# Designing a minibinder for a RapZ C-terminal domain-containing protein

The target is a RapZ C-terminal domain-containing protein from Nocardiopsaceae.

Target sequence: MQDVHVISFGYLHGDAPDDAHLVADLRDHFLNPAPHLPNLVFPDARVREHVLATPGVSALAEALVAAAEALVAGPGTEDVVLAVGCSGGEHRAPTVARDVAERLRGRGHTVDLAHRELRGHADHGQDRGEGRPARPV

Starting binder sequence: HLTESEKRELAAQVYQIYEIESGENRAQMVAVRRAGGEDAEERLARLRFEEEALQVRSKAIIDAILQ

The two are predicted to dock like this:
Amino acid sequence: MQDVHVISFGYLHGDAPDDAHLVADLRDHFLNPAPHLPNLVFPDARVREHVLATPGVSALAEALVAAAEALVAGPGTEDVVLAVGCSGGEHRAPTVARDVAERLRGRGHTVDLAHRELRGHADHGQDRGEGRPARPV
Amino acid sequence: HLTESEKRELAAQVYQIYEIESGENRAQMVAVRRAGGEDAEERLARLRFEEEALQVRSKAIIDAILQ
């Protein structure tokens, strides 16, 4: 059974993954969140709400889900790689990537979500009682 | 020496400048495509090279701050 790999990245830190079948570049058409960046990072709910409320973002997320499903539906058996990029890879891209991954999981796909620029990727549910910080600075 | 918080704030300022300059460079690419002309591909190639140089410089500065 094919997996879908959703990867968020920042163009400052390098191009989209070489193996991406689909790439969404968020830099030029979606407004940057509030200009005071050190205090508002993914996965802060205010960042998430702001990004997802941006005109066009939800429609783009739906289109990316449809594109990934079209590739899954093909006769090829390879996993599908979808990369979502913004400038730094810390706000817009991880928010959209998570939204797309959640939509795909809700539709029954097995999805691996990775945030290339964010160490300590969150693993929901399994570590509920530990309280371990994900990203030491 | 700077604290970790001060390093992050300084790096955020460099990132913000990079974002502005990178966006201006991409806007110039759009303008070149819109105007067209015999030298459009050459000008686009120069703008792509300038964007790569900006990325390399900005990342090096941010990495040095956060080290």

All structures and effects described here come from comparing computer predictions, and none has been measured.

## The binder's first helix

What happens on changing the binder's glutamate 19 to threonine, given that the glutamate hydrogen-bonds to target Asn32, rests against Ser87 and forms a salt bridge with Arg92? The predicted loss is large, and the binder can no longer be placed reliably. Threonine is probably too short to reach across this gap, so the starting sequence remains the working design.

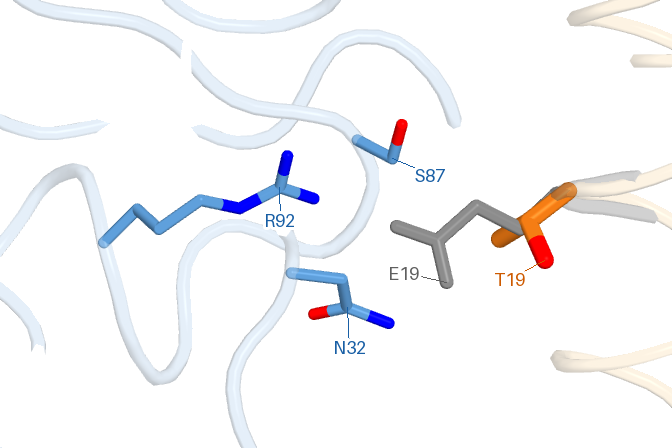
Glutamate 19 to threonine is overlaid on the earlier pose, with the old side chain in gray, the new one in orange, and target Asn32, Ser87 and Arg92 in blue. Here and below, any dashes link polar atoms that lie close in one sampled model; a bond that most other predictions lack is treated as absent in the text.

Binder Glu9 only grazes target Pro38, so what comes of mutating glutamate 9 to histidine? It is predicted to be harmless, but is not kept. The histidine finds no lasting partner, which suggests that this position contributes little. Elsewhere, binder Asp63 gains a salt bridge with target Arg132.

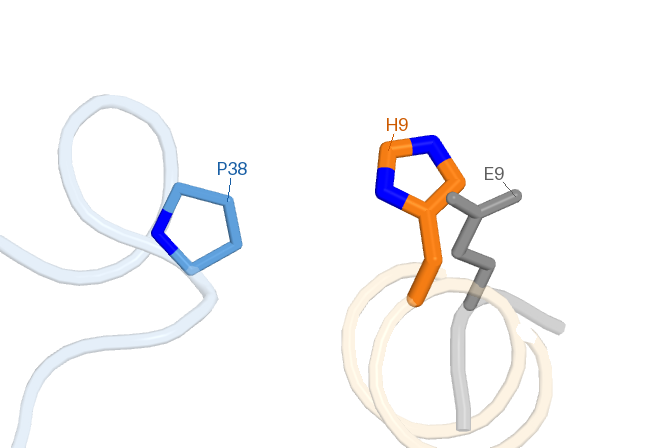
Glutamate 9 to histidine is shown beside target Pro38.

One turn along, binder Ala12 sits against the same proline. How does alanine 12 to leucine fare? The mutation is predicted to destabilize the complex, and no dependable binding arrangement emerges. The helix may lie too close to target Pro38 to admit a larger side chain.

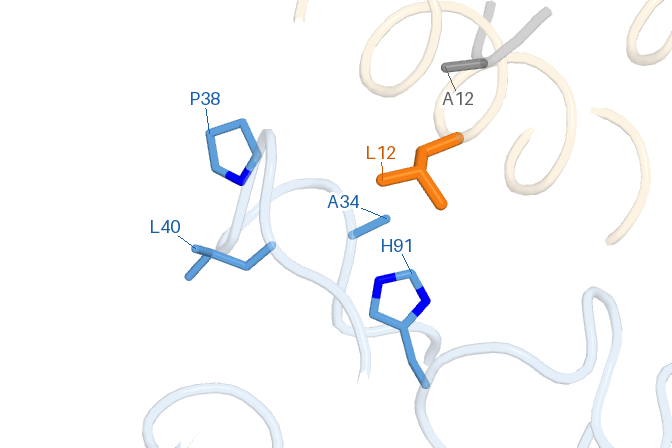
Alanine 12 to leucine is shown with target Ala34, Pro38, Leu40 and His91.

Binder Arg26 forms a salt bridge with target Asp28 while lying against both it and the like-charged Arg27. What does arginine 26 to tyrosine do? It is predicted to be very harmful, leaving the binder's position uncertain. Losing the attraction to Asp28 plausibly outweighs any relief from repulsion.

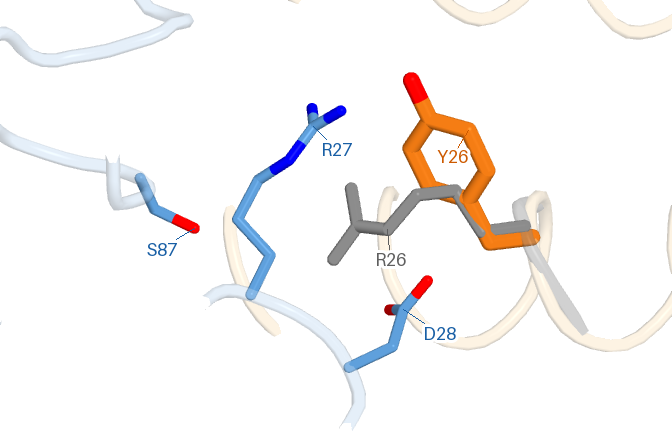
Arginine 26 to tyrosine is overlaid on the earlier pose, near target Arg27, Asp28 and Ser87.

## Around target Leu12 and Gly88

On the binder's second helix, Gln55 brushes target Tyr11 and Leu12. What follows from glutamine 55 to tyrosine? The result is a large predicted loss, with no trustworthy placement from which to read contacts. A rigid ring may fit poorly where a flexible chain could bend along the target.

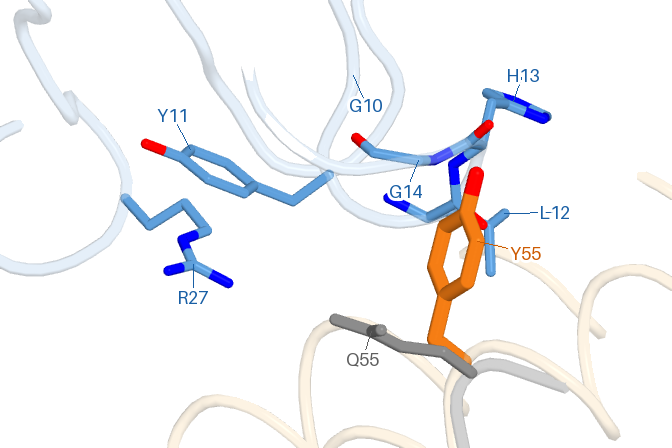
Glutamine 55 to tyrosine is overlaid on the earlier pose, with target Gly10, Tyr11, Leu12, His13, Gly14 and Arg27.

Binder Tyr18 leans on target Leu12 from the first helix. How does the complex respond to tyrosine 18 to leucine? This design is predicted to be less stable, and its docking becomes unclear. Leucine is hydrophobic, but it probably lacks the reach and broad face of the ring.

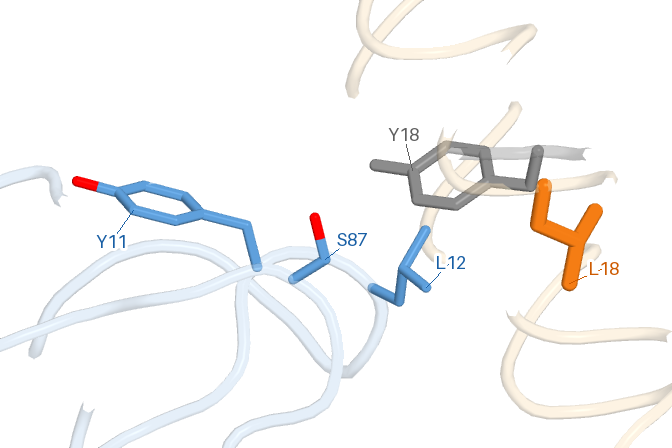
Tyrosine 18 to leucine is shown with target Tyr11, Leu12 and Ser87.

Binder Tyr15 covers Ser87 and Gly88 in a target loop and hydrogen-bonds to the Gly88 backbone. What about the same swap here, tyrosine 15 to leucine? It is predicted to be helpful and enters the working design. Leucine gives up the hydrogen bond but still touches both loop residues, while binder Gln55 gains a hydrogen bond to the backbone of target Leu12. The smaller side chain may let the binder settle more comfortably.

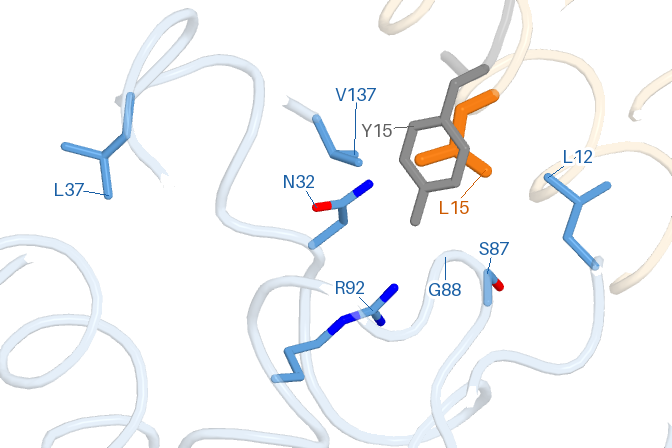
Tyrosine 15 to leucine is shown among target Leu12, Asn32, Leu37, Ser87, Gly88, Arg92 and Val137.

What if the side chain against target Ser87 and Gly88 goes altogether, by mutating leucine 15 to glycine? That is predicted to destabilize the complex greatly, and the binder has no well-defined seat. Glycine offers the loop almost no packing surface and tends to loosen helices, either of which could explain the loss. Leu15 stays.

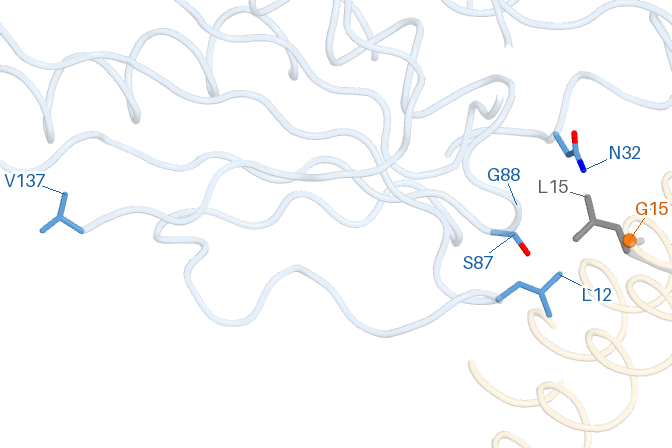
Leucine 15 to glycine is shown with target Leu12, Asn32, Ser87, Gly88 and Val137.

## Polar contacts on both helices

Binder Val30, a turn beyond Arg26, has no consistent contact with the target. Does valine 30 to arginine make a difference? It brings a predicted gain and is carried forward. The long, positive side chain forms a salt bridge with target Asp28, which seems to more than repay the loss of a hydrogen bond from binder Gln55 to the backbone of target Tyr11.

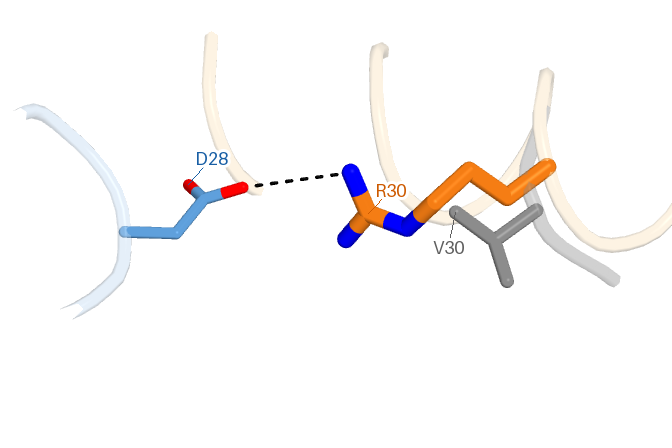
Valine 30 to arginine is shown beside target Asp28.

In the working design, Glu19 touches target Asn32 and Ser87, hydrogen-bonds to Ser87 and pairs with Arg92. What is the effect of glutamate 19 to glutamine? The prediction hardly moves, and glutamate is retained. Glutamine keeps only the packing against Ser87. Set beside the threonine result, this suggests that length and shape matter more here than charge.

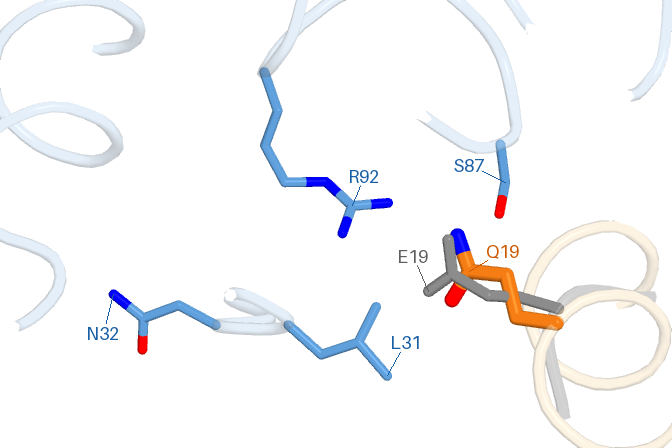
Glutamate 19 to glutamine is shown with target Leu31, Asn32, Ser87 and Arg92.

Binder Gln55 now lies against target Leu12 and hydrogen-bonds to its backbone. Where does glutamine 55 to arginine lead? The mutation is predicted to stabilize the complex and joins the working design. Arginine makes the same kinds of contact, and binder Glu19 gains a hydrogen bond to target Asn32. A longer flexible donor may reach the backbone more easily, though the contacts do not settle the reason.

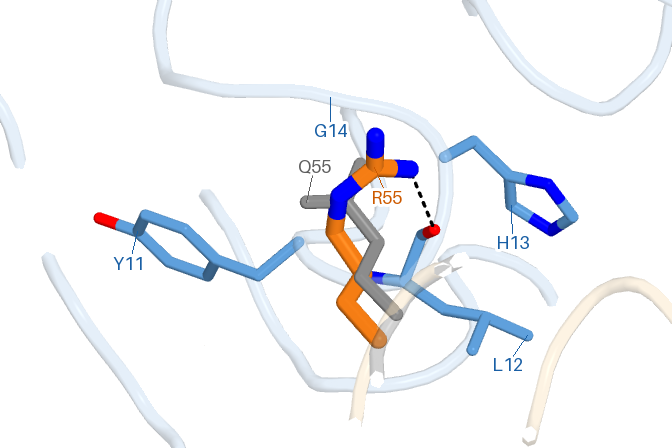
Glutamine 55 to arginine is shown with target Tyr11, Leu12, His13 and Gly14.

Binder Gln16 hydrogen-bonds to target Asn32 and rests on Pro35. How does adding a charge, with glutamine 16 to glutamate, play out? It is predicted to be neutral and is not adopted. The Pro35 contact goes but the bond to Asn32 survives, presumably because either side chain can accept a hydrogen bond.

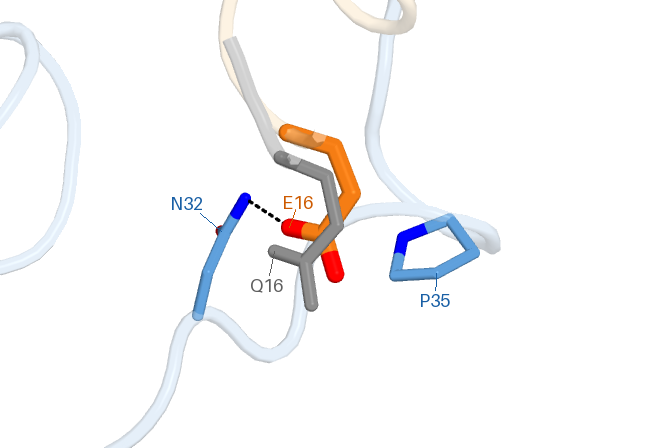
Glutamine 16 to glutamate is shown beside target Asn32 and Pro35.

With binder Arg55 touching target Leu12 and bonded to its backbone, what does arginine 55 to histidine bring? A large loss is predicted, so arginine stays. Histidine still touches Leu12 and hydrogen-bonds to the backbones of both target Tyr11 and Leu12, so the contacts do not explain the drop. Together with the tyrosine result, it hints that rings suit this position poorly.

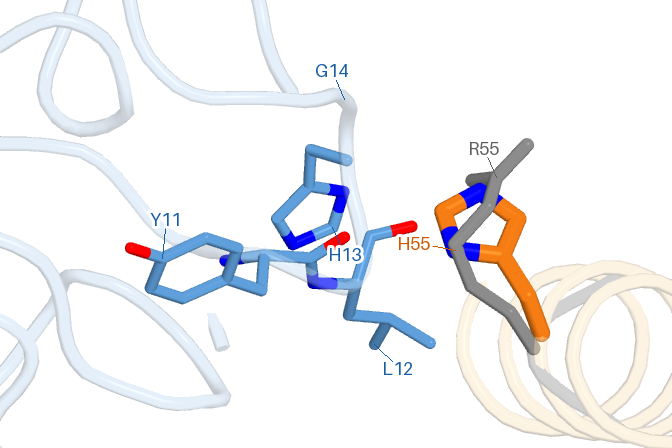
Arginine 55 to histidine is shown with target Tyr11, Leu12, His13 and Gly14.

## Along the target's Asn32 to Asn39 stretch

Near the binder's amino terminus, Ser5 hydrogen-bonds to target Asn39. Does serine 5 to leucine shift the balance? The swap is predicted to be harmless, with no benefit, and serine remains. Leucine lies against Asn39 instead, apparently trading one modest contact for another.

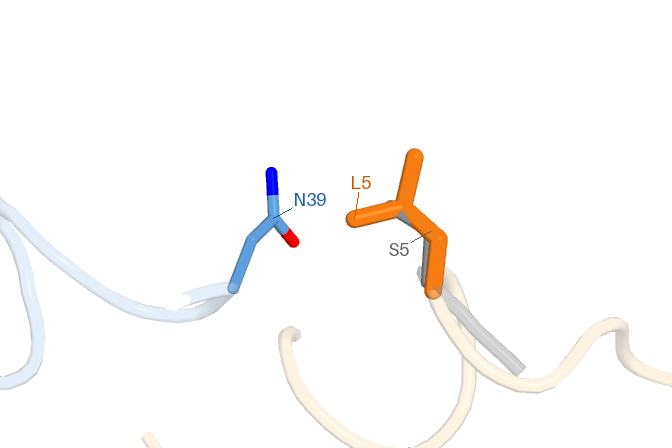
Serine 5 to leucine is shown beside target Asn39.

Binder Leu15 still rests on target Ser87 and Gly88. With Arg30 and Arg55 now in the binder, how does leucine 15 to tyrosine turn out? The reversal is predicted to be harmful. Tyrosine touches target Leu12 and Gly88 and hydrogen-bonds to His13, but binder Glu19 loses both its packing and its hydrogen bond with target Ser87. The bulky ring may win its own contacts at a neighbor's expense.

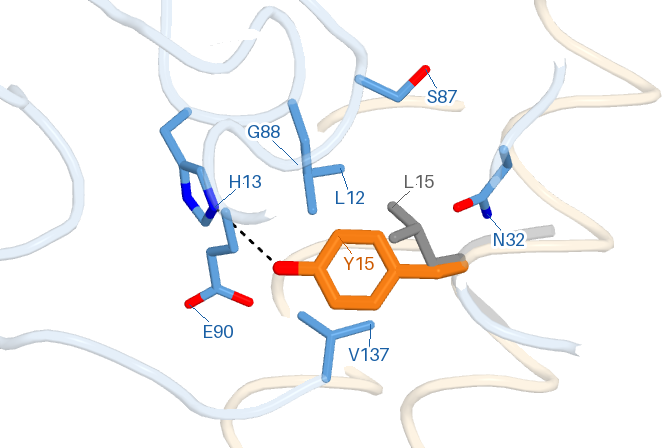
Leucine 15 to tyrosine is shown among target Leu12, His13, Asn32, Ser87, Gly88, Glu90 and Val137.

What of glutamine 16 to tyrosine, where the binder's glutamine bonds to target Asn32 and touches Pro35? Predicted stability is about the same, and glutamine stays. Tyrosine keeps the proline contact without the hydrogen bond, the reverse of glutamate, so neither contact seems essential by itself.

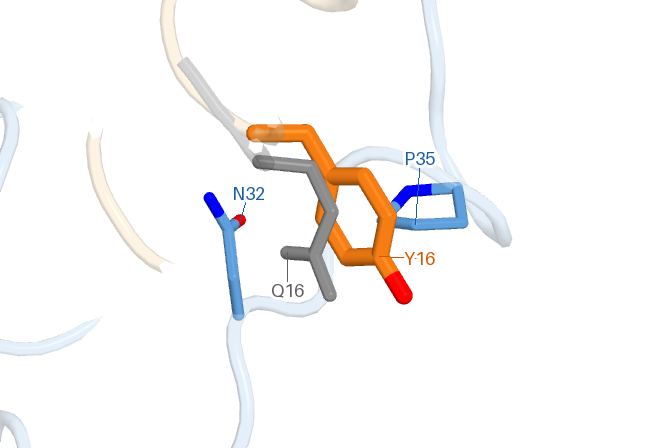
Glutamine 16 to tyrosine is shown beside target Asn32 and Pro35.

Binder Glu19 now touches and hydrogen-bonds to both target Asn32 and Ser87, alongside its salt bridge with Arg92. How does glutamate 19 to tyrosine compare? It gives a predicted loss and is set aside. Tyrosine hydrogen-bonds to the backbone of target Arg27 and lies against Leu31 and Asn32, leaving Ser87 and Arg92. The ring is probably too bulky for the space that glutamate or glutamine fills.

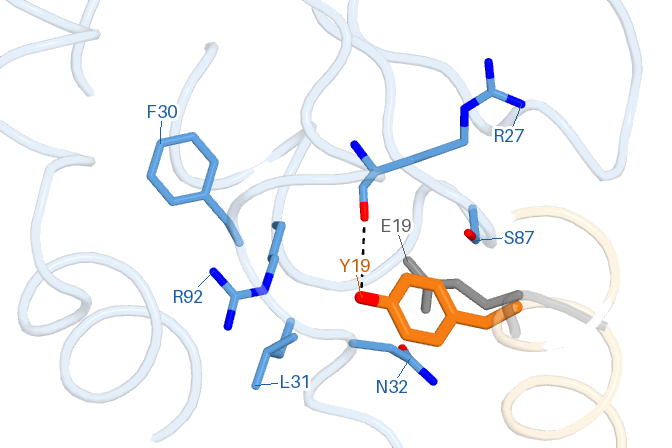
Glutamate 19 to tyrosine is shown with target Arg27, Phe30, Leu31, Asn32, Ser87 and Arg92.

Next door, binder Ile20 has no regular partner on the target. Does isoleucine 20 to valine matter? No appreciable change is predicted, and isoleucine is kept. Valine likewise makes no lasting contact, which probably explains the tolerance, although binder Glu19 loses its hydrogen bond to target Asn32.

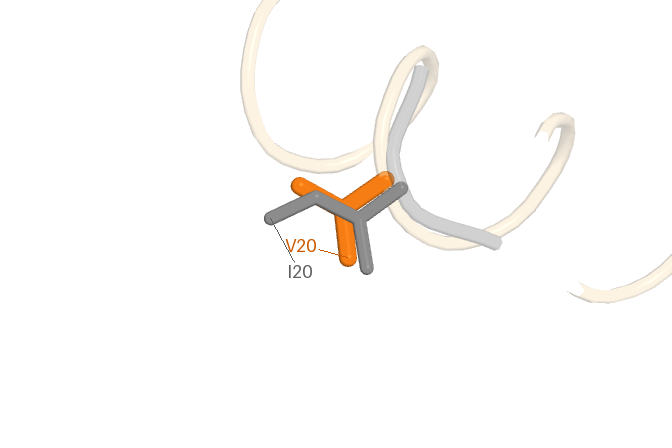
Isoleucine 20 to valine is shown with no target residue near enough to draw.

## The interface as a whole

The best design carries tyrosine 15 to leucine, valine 30 to arginine and glutamine 55 to arginine. It shows a large predicted gain over the start, and its interface is modelled with confidence.

Final binder sequence: HLTESEKRELAAQVLQIYEIESGENRAQMRAVRRAGGEDAEERLARLRFEEEALRVRSKAIIDAILQ

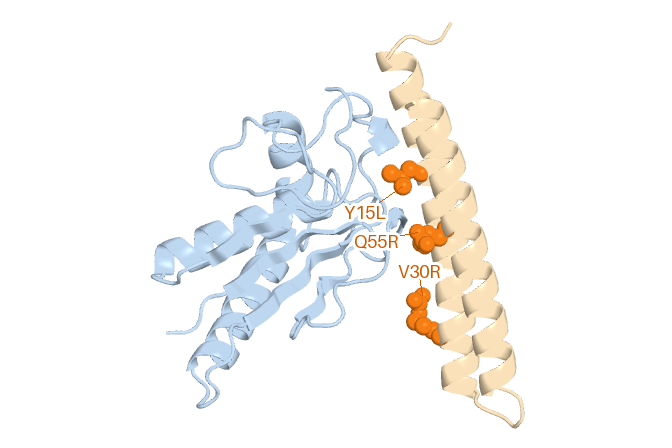
The final complex is shown with the target in pale blue, the binder in pale orange and the side chains that differ from the start as orange spheres.

On the binder's first helix, the predictions favor a small residue at 12 against target Pro38, a medium-sized hydrophobic one at 15 against Ser87 and Gly88, and tyrosine over leucine at 18 against Leu12. They favor glutamate or glutamine at binder position 19, reaching target Ser87, and arginines at 26 and 30 to pair with target Asp28. On the second helix, they favor a long, flexible hydrogen-bond donor at 55, with arginine the best of those tried against the backbone of target Leu12.

Binder positions 5, 9, 16 and 20 appear tolerant of the mutations tried. The predictions argue against extra bulk at 12, glycine or tyrosine at 15, threonine or tyrosine at 19, tyrosine at 26 and rings at 55. For this target, they suggest choosing a side chain for its size and reach before its number of hydrogen bonds.